# Mutating a nanobody against Chromobox homolog 1

Our target, from Chromobox homolog 1 of Paramuricea clavata: MNPANGQEVDQVSGFERGLEAEKILGATEVDNEIHFLVKWKGSDDADLVLAKECNTKCPQTVIKFYEDRVTWIQKNEDDGDKDEE

Our starting nanobody: EVQLVESGGGLVQPGGSLRLSCTASGMVFNILQLGWYRQAPGNQRELAATIYIGDVEMYADSVKGRFTISRDKNTVYLQMNSLKPEDTAVYYCHLRIFVRSGRGPHYWGQGTQVTVSS

In silico complex, binder last:
């Protein structure tokens, strides 16, 4: 049976649908604003949500996203032959 | 007018392979996700595999390790290996776009039958 070929519009985020963020899967820039791809608890769906909204509504989820992606910048060795005192 | 054109379904023996493809054509902008959902008779439609914006792949647990999704612009491919009878279903290409306020419309293909049977 073919599912409905109609177009279905859901213009509200999972927050407005009463869902709780499970985790952020990624980030992208849309119209010069950062958006997070948010996976919702109890759903196999994700939404793009403005980072500003996520920062307010699920700050711990945002923090975890960044923590999982920390990259350490290491100094090159060989800091030179400074022979002064 | 967005259109989804699917191909690659068919009949295959258990353990076999199939490769599905789907091209989204028309004025397609702001792709949130492009992938496949499947529906066996008498069941609800369920995710098989999809690629979200940023190349984030998501698979149903039942297909992990056997199915591989890939995308080239507006075309998405599903490589289906080690097929089992329980993979028998109609596979629907699915596109969702995003709009400034979040989620945009869904688009669905006609579906392609995959039958895994001896």
């Amino acid at each position: 049976m073919n599912p409905a070929n109609g177009q279905e519009v859901d213009q509200v985020s999972g927050f407005e649908r009463g869902l709780e963020a499970e985790k952020i899967l990624g980030a992208t820039e849309v119209d010069n604003e950062i958006h997070f791809l948010v996976k919702w608890k109890g759903s196999d769906d994700a939404d793009l949500v403005l980072a500003k909204e996520c920062n307010t509504k699920c700050p711990q989820t945002v923090i975890k996203f960044y923590e999982d992606r920390v990259t350490w910048i290491q100094k090159n060795e060989d800091d030179g032959d400074k022979d002064e005192e | 007018e967005v259109q989804l054109v699917e191909s690659g379904g068919g009949l295959v023996q258990p353990g076999g392979s199939l490769r599905l493809s789907c091209t989204a054509s028309g004025m397609v902008f702001n792709i949130l996700q492009l992938g496949w959902y499947r529906q066996a008779p008498g069941n609800q439609r369920e995710l098989a595999a999809t690629i979200y914006i940023g190349d984030v792949e998501m698979y149903a647990d039942s297909v992990k390790g056997r199915f591989t999704i890939s995308r080239d612009k507006n075309t998405v491919y599903l490589q289906m290996n080690s097929l089992k009878p329980e993979d028998t279903a109609v596979y629907y290409c699915h596109l969702r776009i995003f709009v400034r306020s979040g989620r945009g419309p869904h688009y669905w293909g006609q579906g392609t039958q995959v039958t895994v049977s001896s």

Numbering runs sequentially along each chain, without an antibody scheme, and all mutations were in the binder. Structures and binding effects alike were computed rather than measured, and may be mistaken.

Consider the site. The target's strands offered hydrophobic L25, V30, L37 and L48, covered by binder L32 in CDR1, Y52, I53 and V56 in CDR2, and F98 in CDR3. Target acids D10, D45 and D47 paired with binder R103, and target D31 with binder R100.

## V56T, R103D and P105K

V56T with R103D and P105K was strongly disfavored by the calculation. No reliable complex emerged, but putting aspartate where R103 had met target acids plausibly caused repulsion.

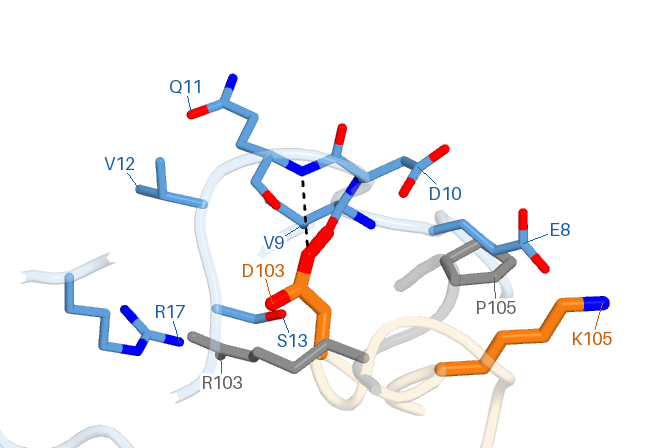
R103D and P105K near target E8, D10 and R17, with old side chains gray, new ones orange and target residues blue. Dashes in these pictures mark polar contacts in a single prediction; the discussion ignores those that don't recur across predictions.

## I53H and M58N

I53H and M58N were predicted to weaken binding. The original hydrophobic side chains had rested against target T28, L48 and K39. Polar replacements may have fitted poorly, although their placement was uncertain.

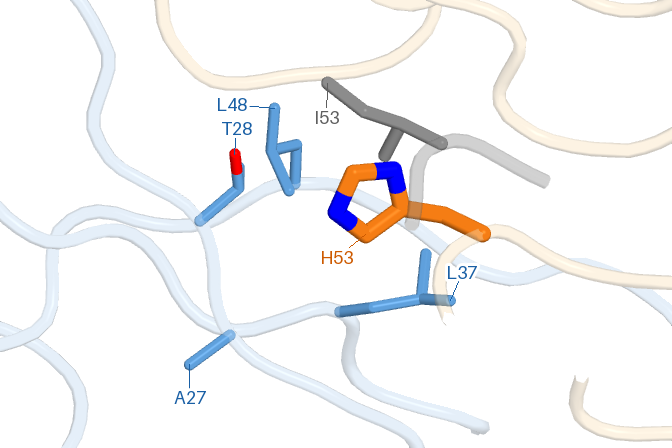
I53H near target T28, L37 and L48.

## L32I, S101Y and H106N

With L32I, S101Y and H106N, predicted binding was essentially unchanged. I32 still touched target L48, Y101 found no lasting partner, and N106 kept the backbone hydrogen bond to target E8 while adding one to D10. The starting design remained the running best.

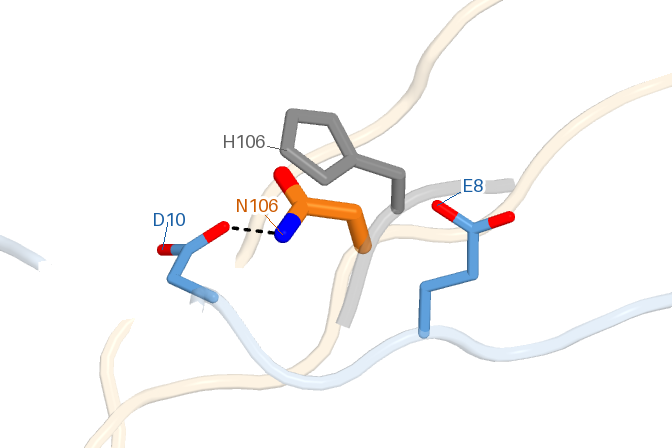
H106N beside target E8 and D10.

## I53D and R103S

The calculation heavily disfavored I53D with R103S. The variant could not be placed reliably. Presumably a charge suited target L48 poorly, or serine could not replace arginine's salt bridges.

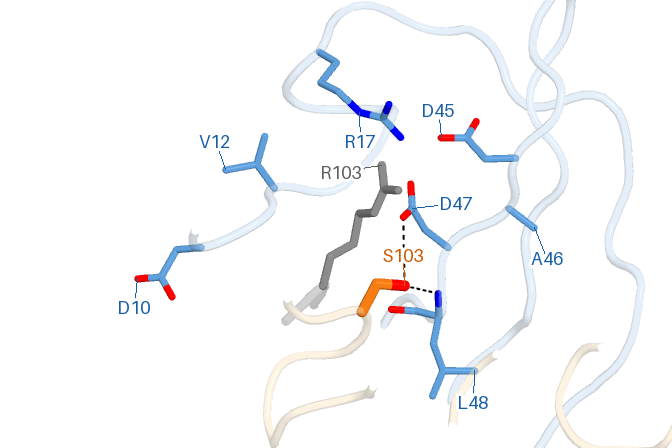
R103S near target D10, D45 and D47.

## S101V, R103T and G104F

Weaker binding was predicted for S101V, R103T and G104F. V101 reached target H35 and F104 reached target L48, but T103 disengaged and binder R100 lost target D31. The added packing apparently did not repay the lost salt bridges.

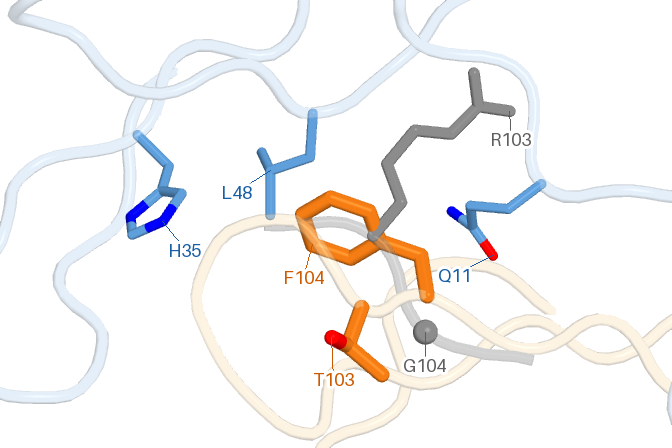
R103T and G104F near target Q11, H35 and L48, with the old binder overlaid on the new pose.

## G54M and R96K

G54M with R96K was favored by the calculation and became the running best. Where glycine had made no stable contact, methionine lay across target G26, A27, T28 and L37. K96 replaced a hydrogen bond to target D10's backbone with a salt bridge, while binder R103 traded target D10 and D45 for Q11 and E16. Either the strand coverage or the rearranged charges could have helped.

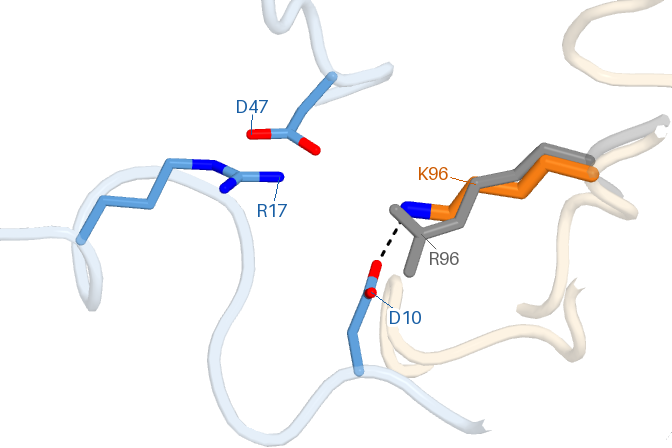
R96K near target D10, R17 and D47.

## M58E and R100S

On that background, M58E and R100S were predicted to weaken binding greatly. Position 58 left target K39 to pair with K23, and position 100 exchanged its salt bridge to target D31 for contact with H35. Binder Y52 also lost target A46, so the damage may have spread beyond the mutated positions.

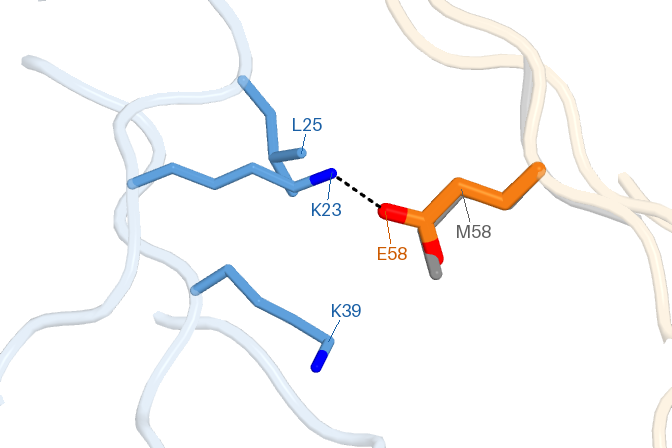
M58E near target K23, L25 and K39, with the old binder overlaid on the new pose.

## Y52V and G102L

Y52V plus G102L was strongly disfavored by the calculation. Tyrosine had contacted target L37 and hydrogen-bonded to A46's backbone; valine only grazed L37. L102 found target V30, H35 and L48, but the binder shifted and the bond to target S13 disappeared.

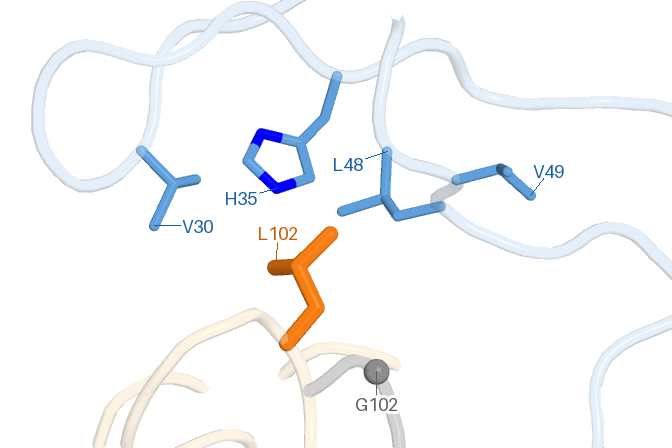
G102L near target V30, H35 and L48, with the old binder overlaid on the new pose.

## Y52S and F98L

Much weaker binding was predicted for Y52S with F98L. There was no dependable structure, but removing both rings probably sacrificed coverage of target V30, L37, A46 and L48.

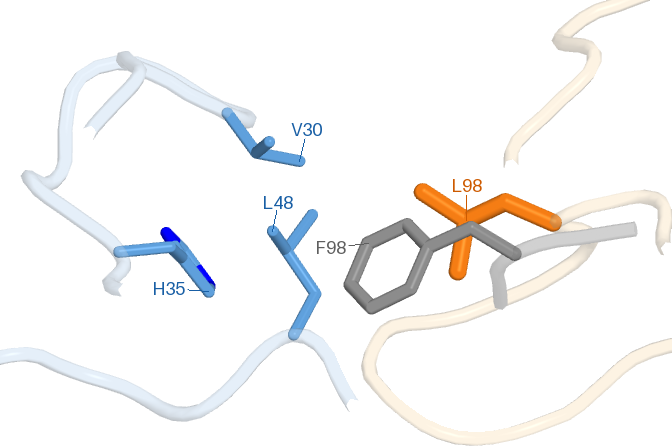
F98L near target V30, H35 and L48.

## Y52W, G104F and P105L

The calculation sharply disfavored Y52W, G104F and P105L. Tryptophan still touched target L37 and A46 but lacked tyrosine's hydrogen bond. F104 and L105 engaged the target's N-terminal loop, yet the binder moved, losing salt bridges to target D10 and E16. The extra bulk may have displaced it.

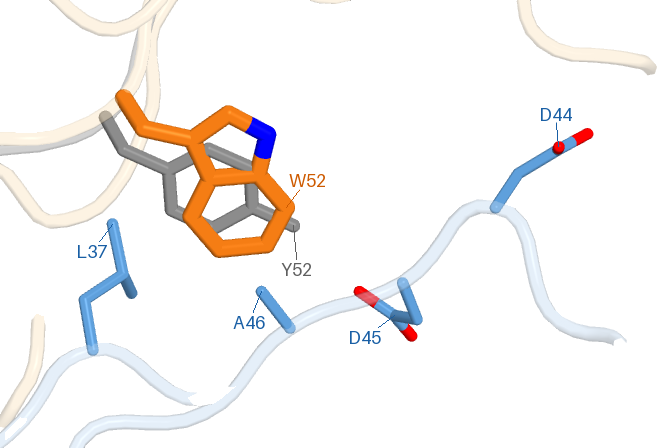
Y52W beside target L37, D45 and A46.

## G102Q, R103Y and Y107F

G102Q, R103Y and Y107F were predicted to weaken binding. Position 102 lost its backbone bond to target S13, and F107 slipped off target G6. Y103 stayed against target Q11 but had no charge to offer E16.

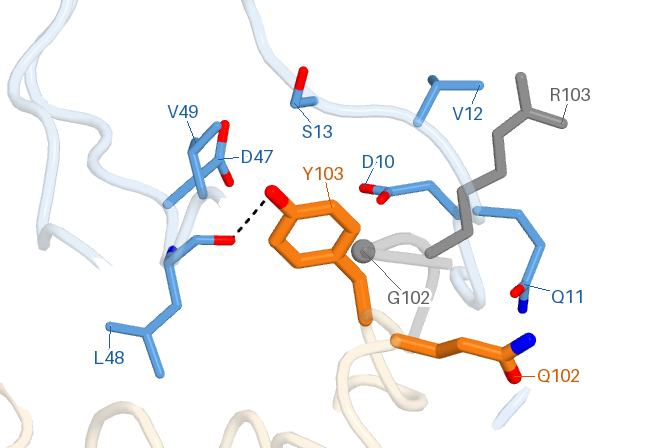
R103Y and G102Q near target D10, Q11 and S13.

## Y52I, M54Y and R100K

Together, Y52I, M54Y and R100K were heavily disfavored by the calculation. The binding arrangement was unresolved. Isoleucine could not supply tyrosine's hydroxyl, and a rigid ring might have followed the target strand at G26 to T28 less well than flexible methionine.

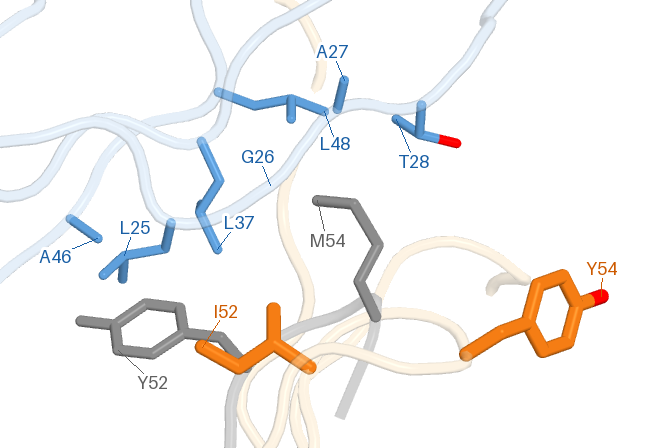
M54Y and Y52I near target G26, T28, L37 and A46.

## L32M, R100K and H106Y

Predicted binding weakened greatly with L32M, R100K and H106Y. K100 preserved the salt bridge to target D31, but M32 lost target L48, and Y106's backbone bonded to target G6 instead of E8. The binder shifted, perhaps to accommodate the longer side chains at 32 and 106.

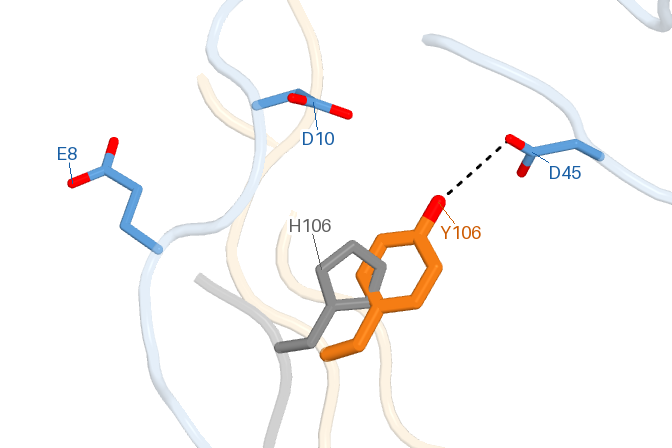
H106Y near target E8, D10 and D45.

## G104V and Y107L

G104V with Y107L was disfavored by the calculation. V104 gained a backbone bond to target Q11, but L107 left target G6, and binder K96 and R103 lost salt bridges to target D10 and E16, apparently a poor exchange.

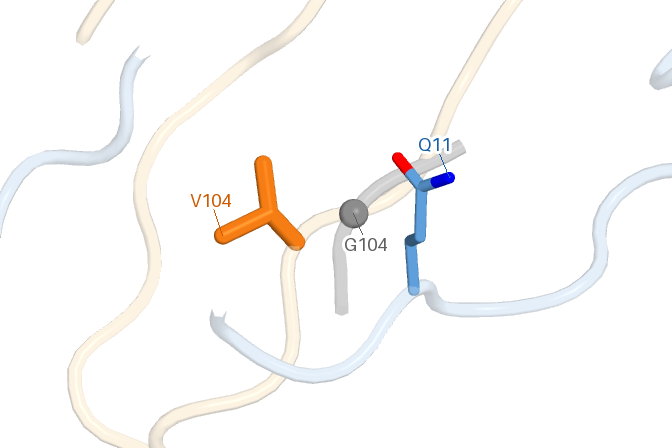
G104V beside target Q11.

## Y52F and S101R

Y52F and S101R were predicted to weaken binding. Phenylalanine retained contact with target L37 and A46 without the hydrogen bond, and R101 had no consistent partner. That suggested a role for the hydroxyl, although CDR3's salt bridges also rearranged.

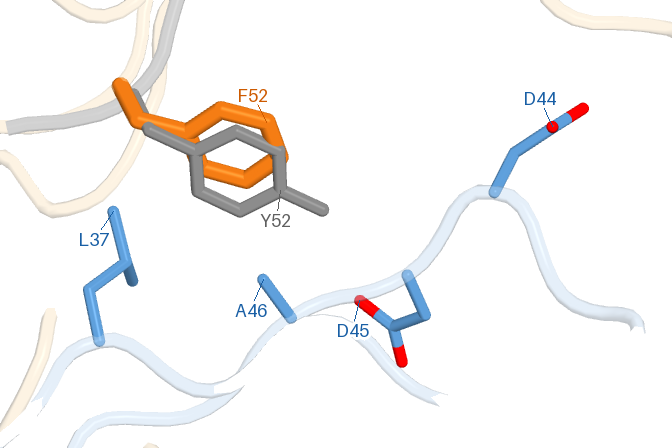
Y52F near target L37, D44 and A46.

## L32I, S101E and P105R

L32I, S101E and P105R were predicted to strengthen binding, and all entered the running best. I32 touched target A46 as well as L48. Previously marginal positions engaged: E101 hydrogen-bonded to target H35 and met L50, while R105 lay against target E8 and paired with D10.

The binder shifted, letting its Q33 bond to the backbone of target D44 and A46. L32I had appeared earlier without a net gain, hinting that the new charges mattered, though no variant isolated them.

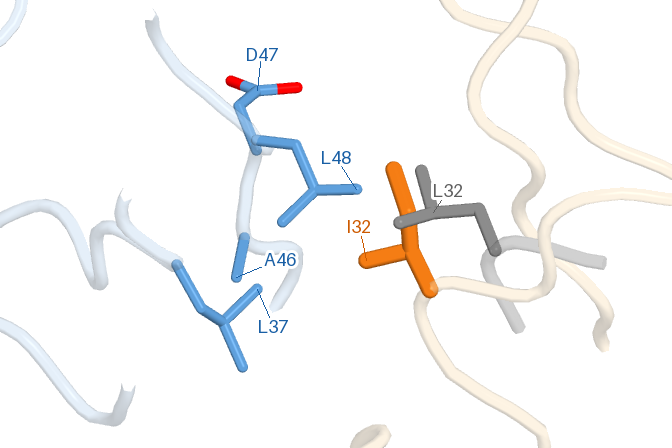
L32I beside target A46 and L48.

## Q33E, Y52V and F98W

Against this running best, the calculation strongly disfavored Q33E, Y52V and F98W. E33 put negative charge beside target D45, V52 lost target L25, A46 and the bond to D44, and W98 lost target H35. Repulsion and poorer packing could both have contributed.

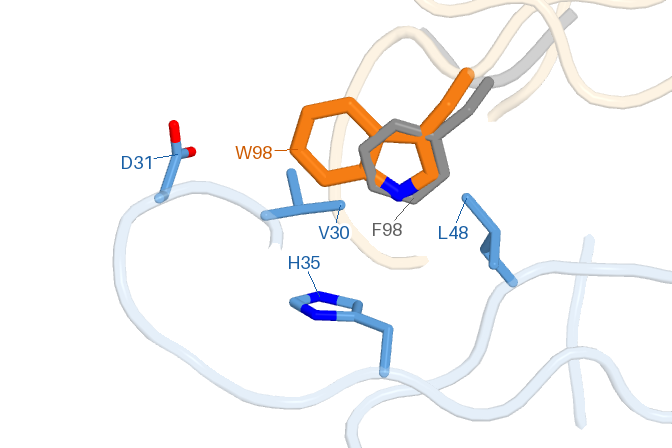
F98W near target V30, H35 and L48.

## K96N and F98L

K96N with F98L was predicted to weaken binding greatly. Lysine, by now paired with target D45 and D47, gave way to a short, neutral side chain with no lasting contact. Leucine merely skimmed target V30, H35 and L48, which phenylalanine had covered.

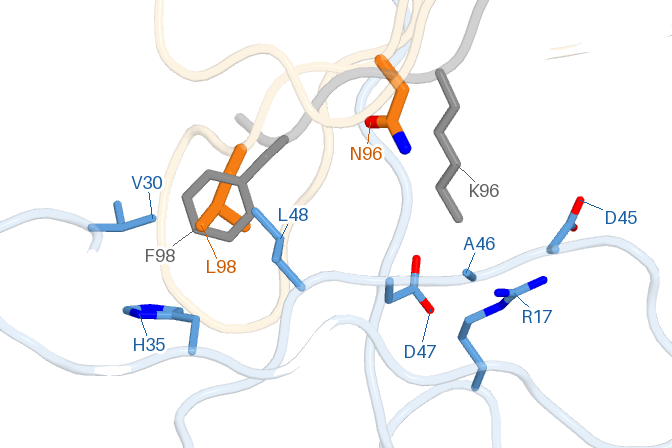
F98L and K96N near target V30, D45, D47 and L48.

## R103T and Y107E

The calculation disfavored R103T with Y107E. Threonine kept contact with target D10 but lost V12, S13 and the E16 salt bridge. E107 sat beside target E8, where like charges probably repelled.

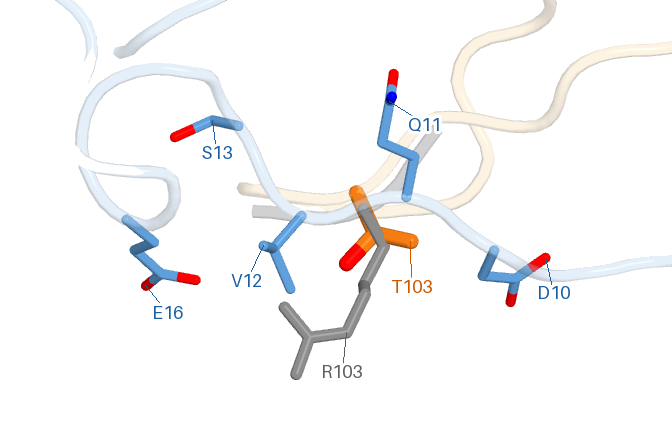
R103T near target D10, S13 and E16.

## What the predictions favored

The overall best carried L32I, G54M, R96K, S101E and P105R. It was strongly favored over the start, with a confidently modelled interface.

Its sequence: EVQLVESGGGLVQPGGSLRLSCTASGMVFNIIQLGWYRQAPGNQRELAATIYIMDVEMYADSVKGRFTISRDKNTVYLQMNSLKPEDTAVYYCHLKIFVREGRGRHYWGQGTQVTVSS

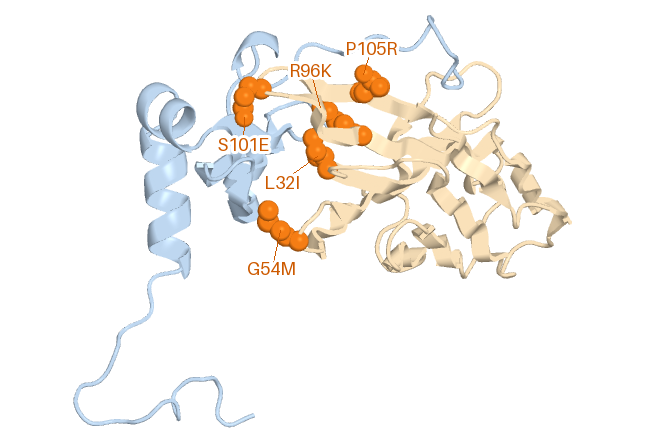
The final complex, with the target pale blue, the binder pale orange and side chains that differ from the start as orange spheres.

So what did this target want? Mutations always came in groups, so each position's preference remained an inference. Over the target's strands, the predictions favored hydrophobic coverage from binder I32, I53, M54 and F98, with Y52 supplying both a ring and a hydrogen bond. Facing the target's acids, they favored long, positive side chains at binder positions 96, 100, 103 and 105, complemented by hydrogen bonds from Q33 and E101.

They argued against replacing binder Y52 or F98, making I53 or M58 polar, removing R103's charge, or placing acids beside target E8 and D45. And they favored keeping glycine at binder positions 102 and 104, where the final CDR3 bonded backbone to backbone with target S13 and Q11.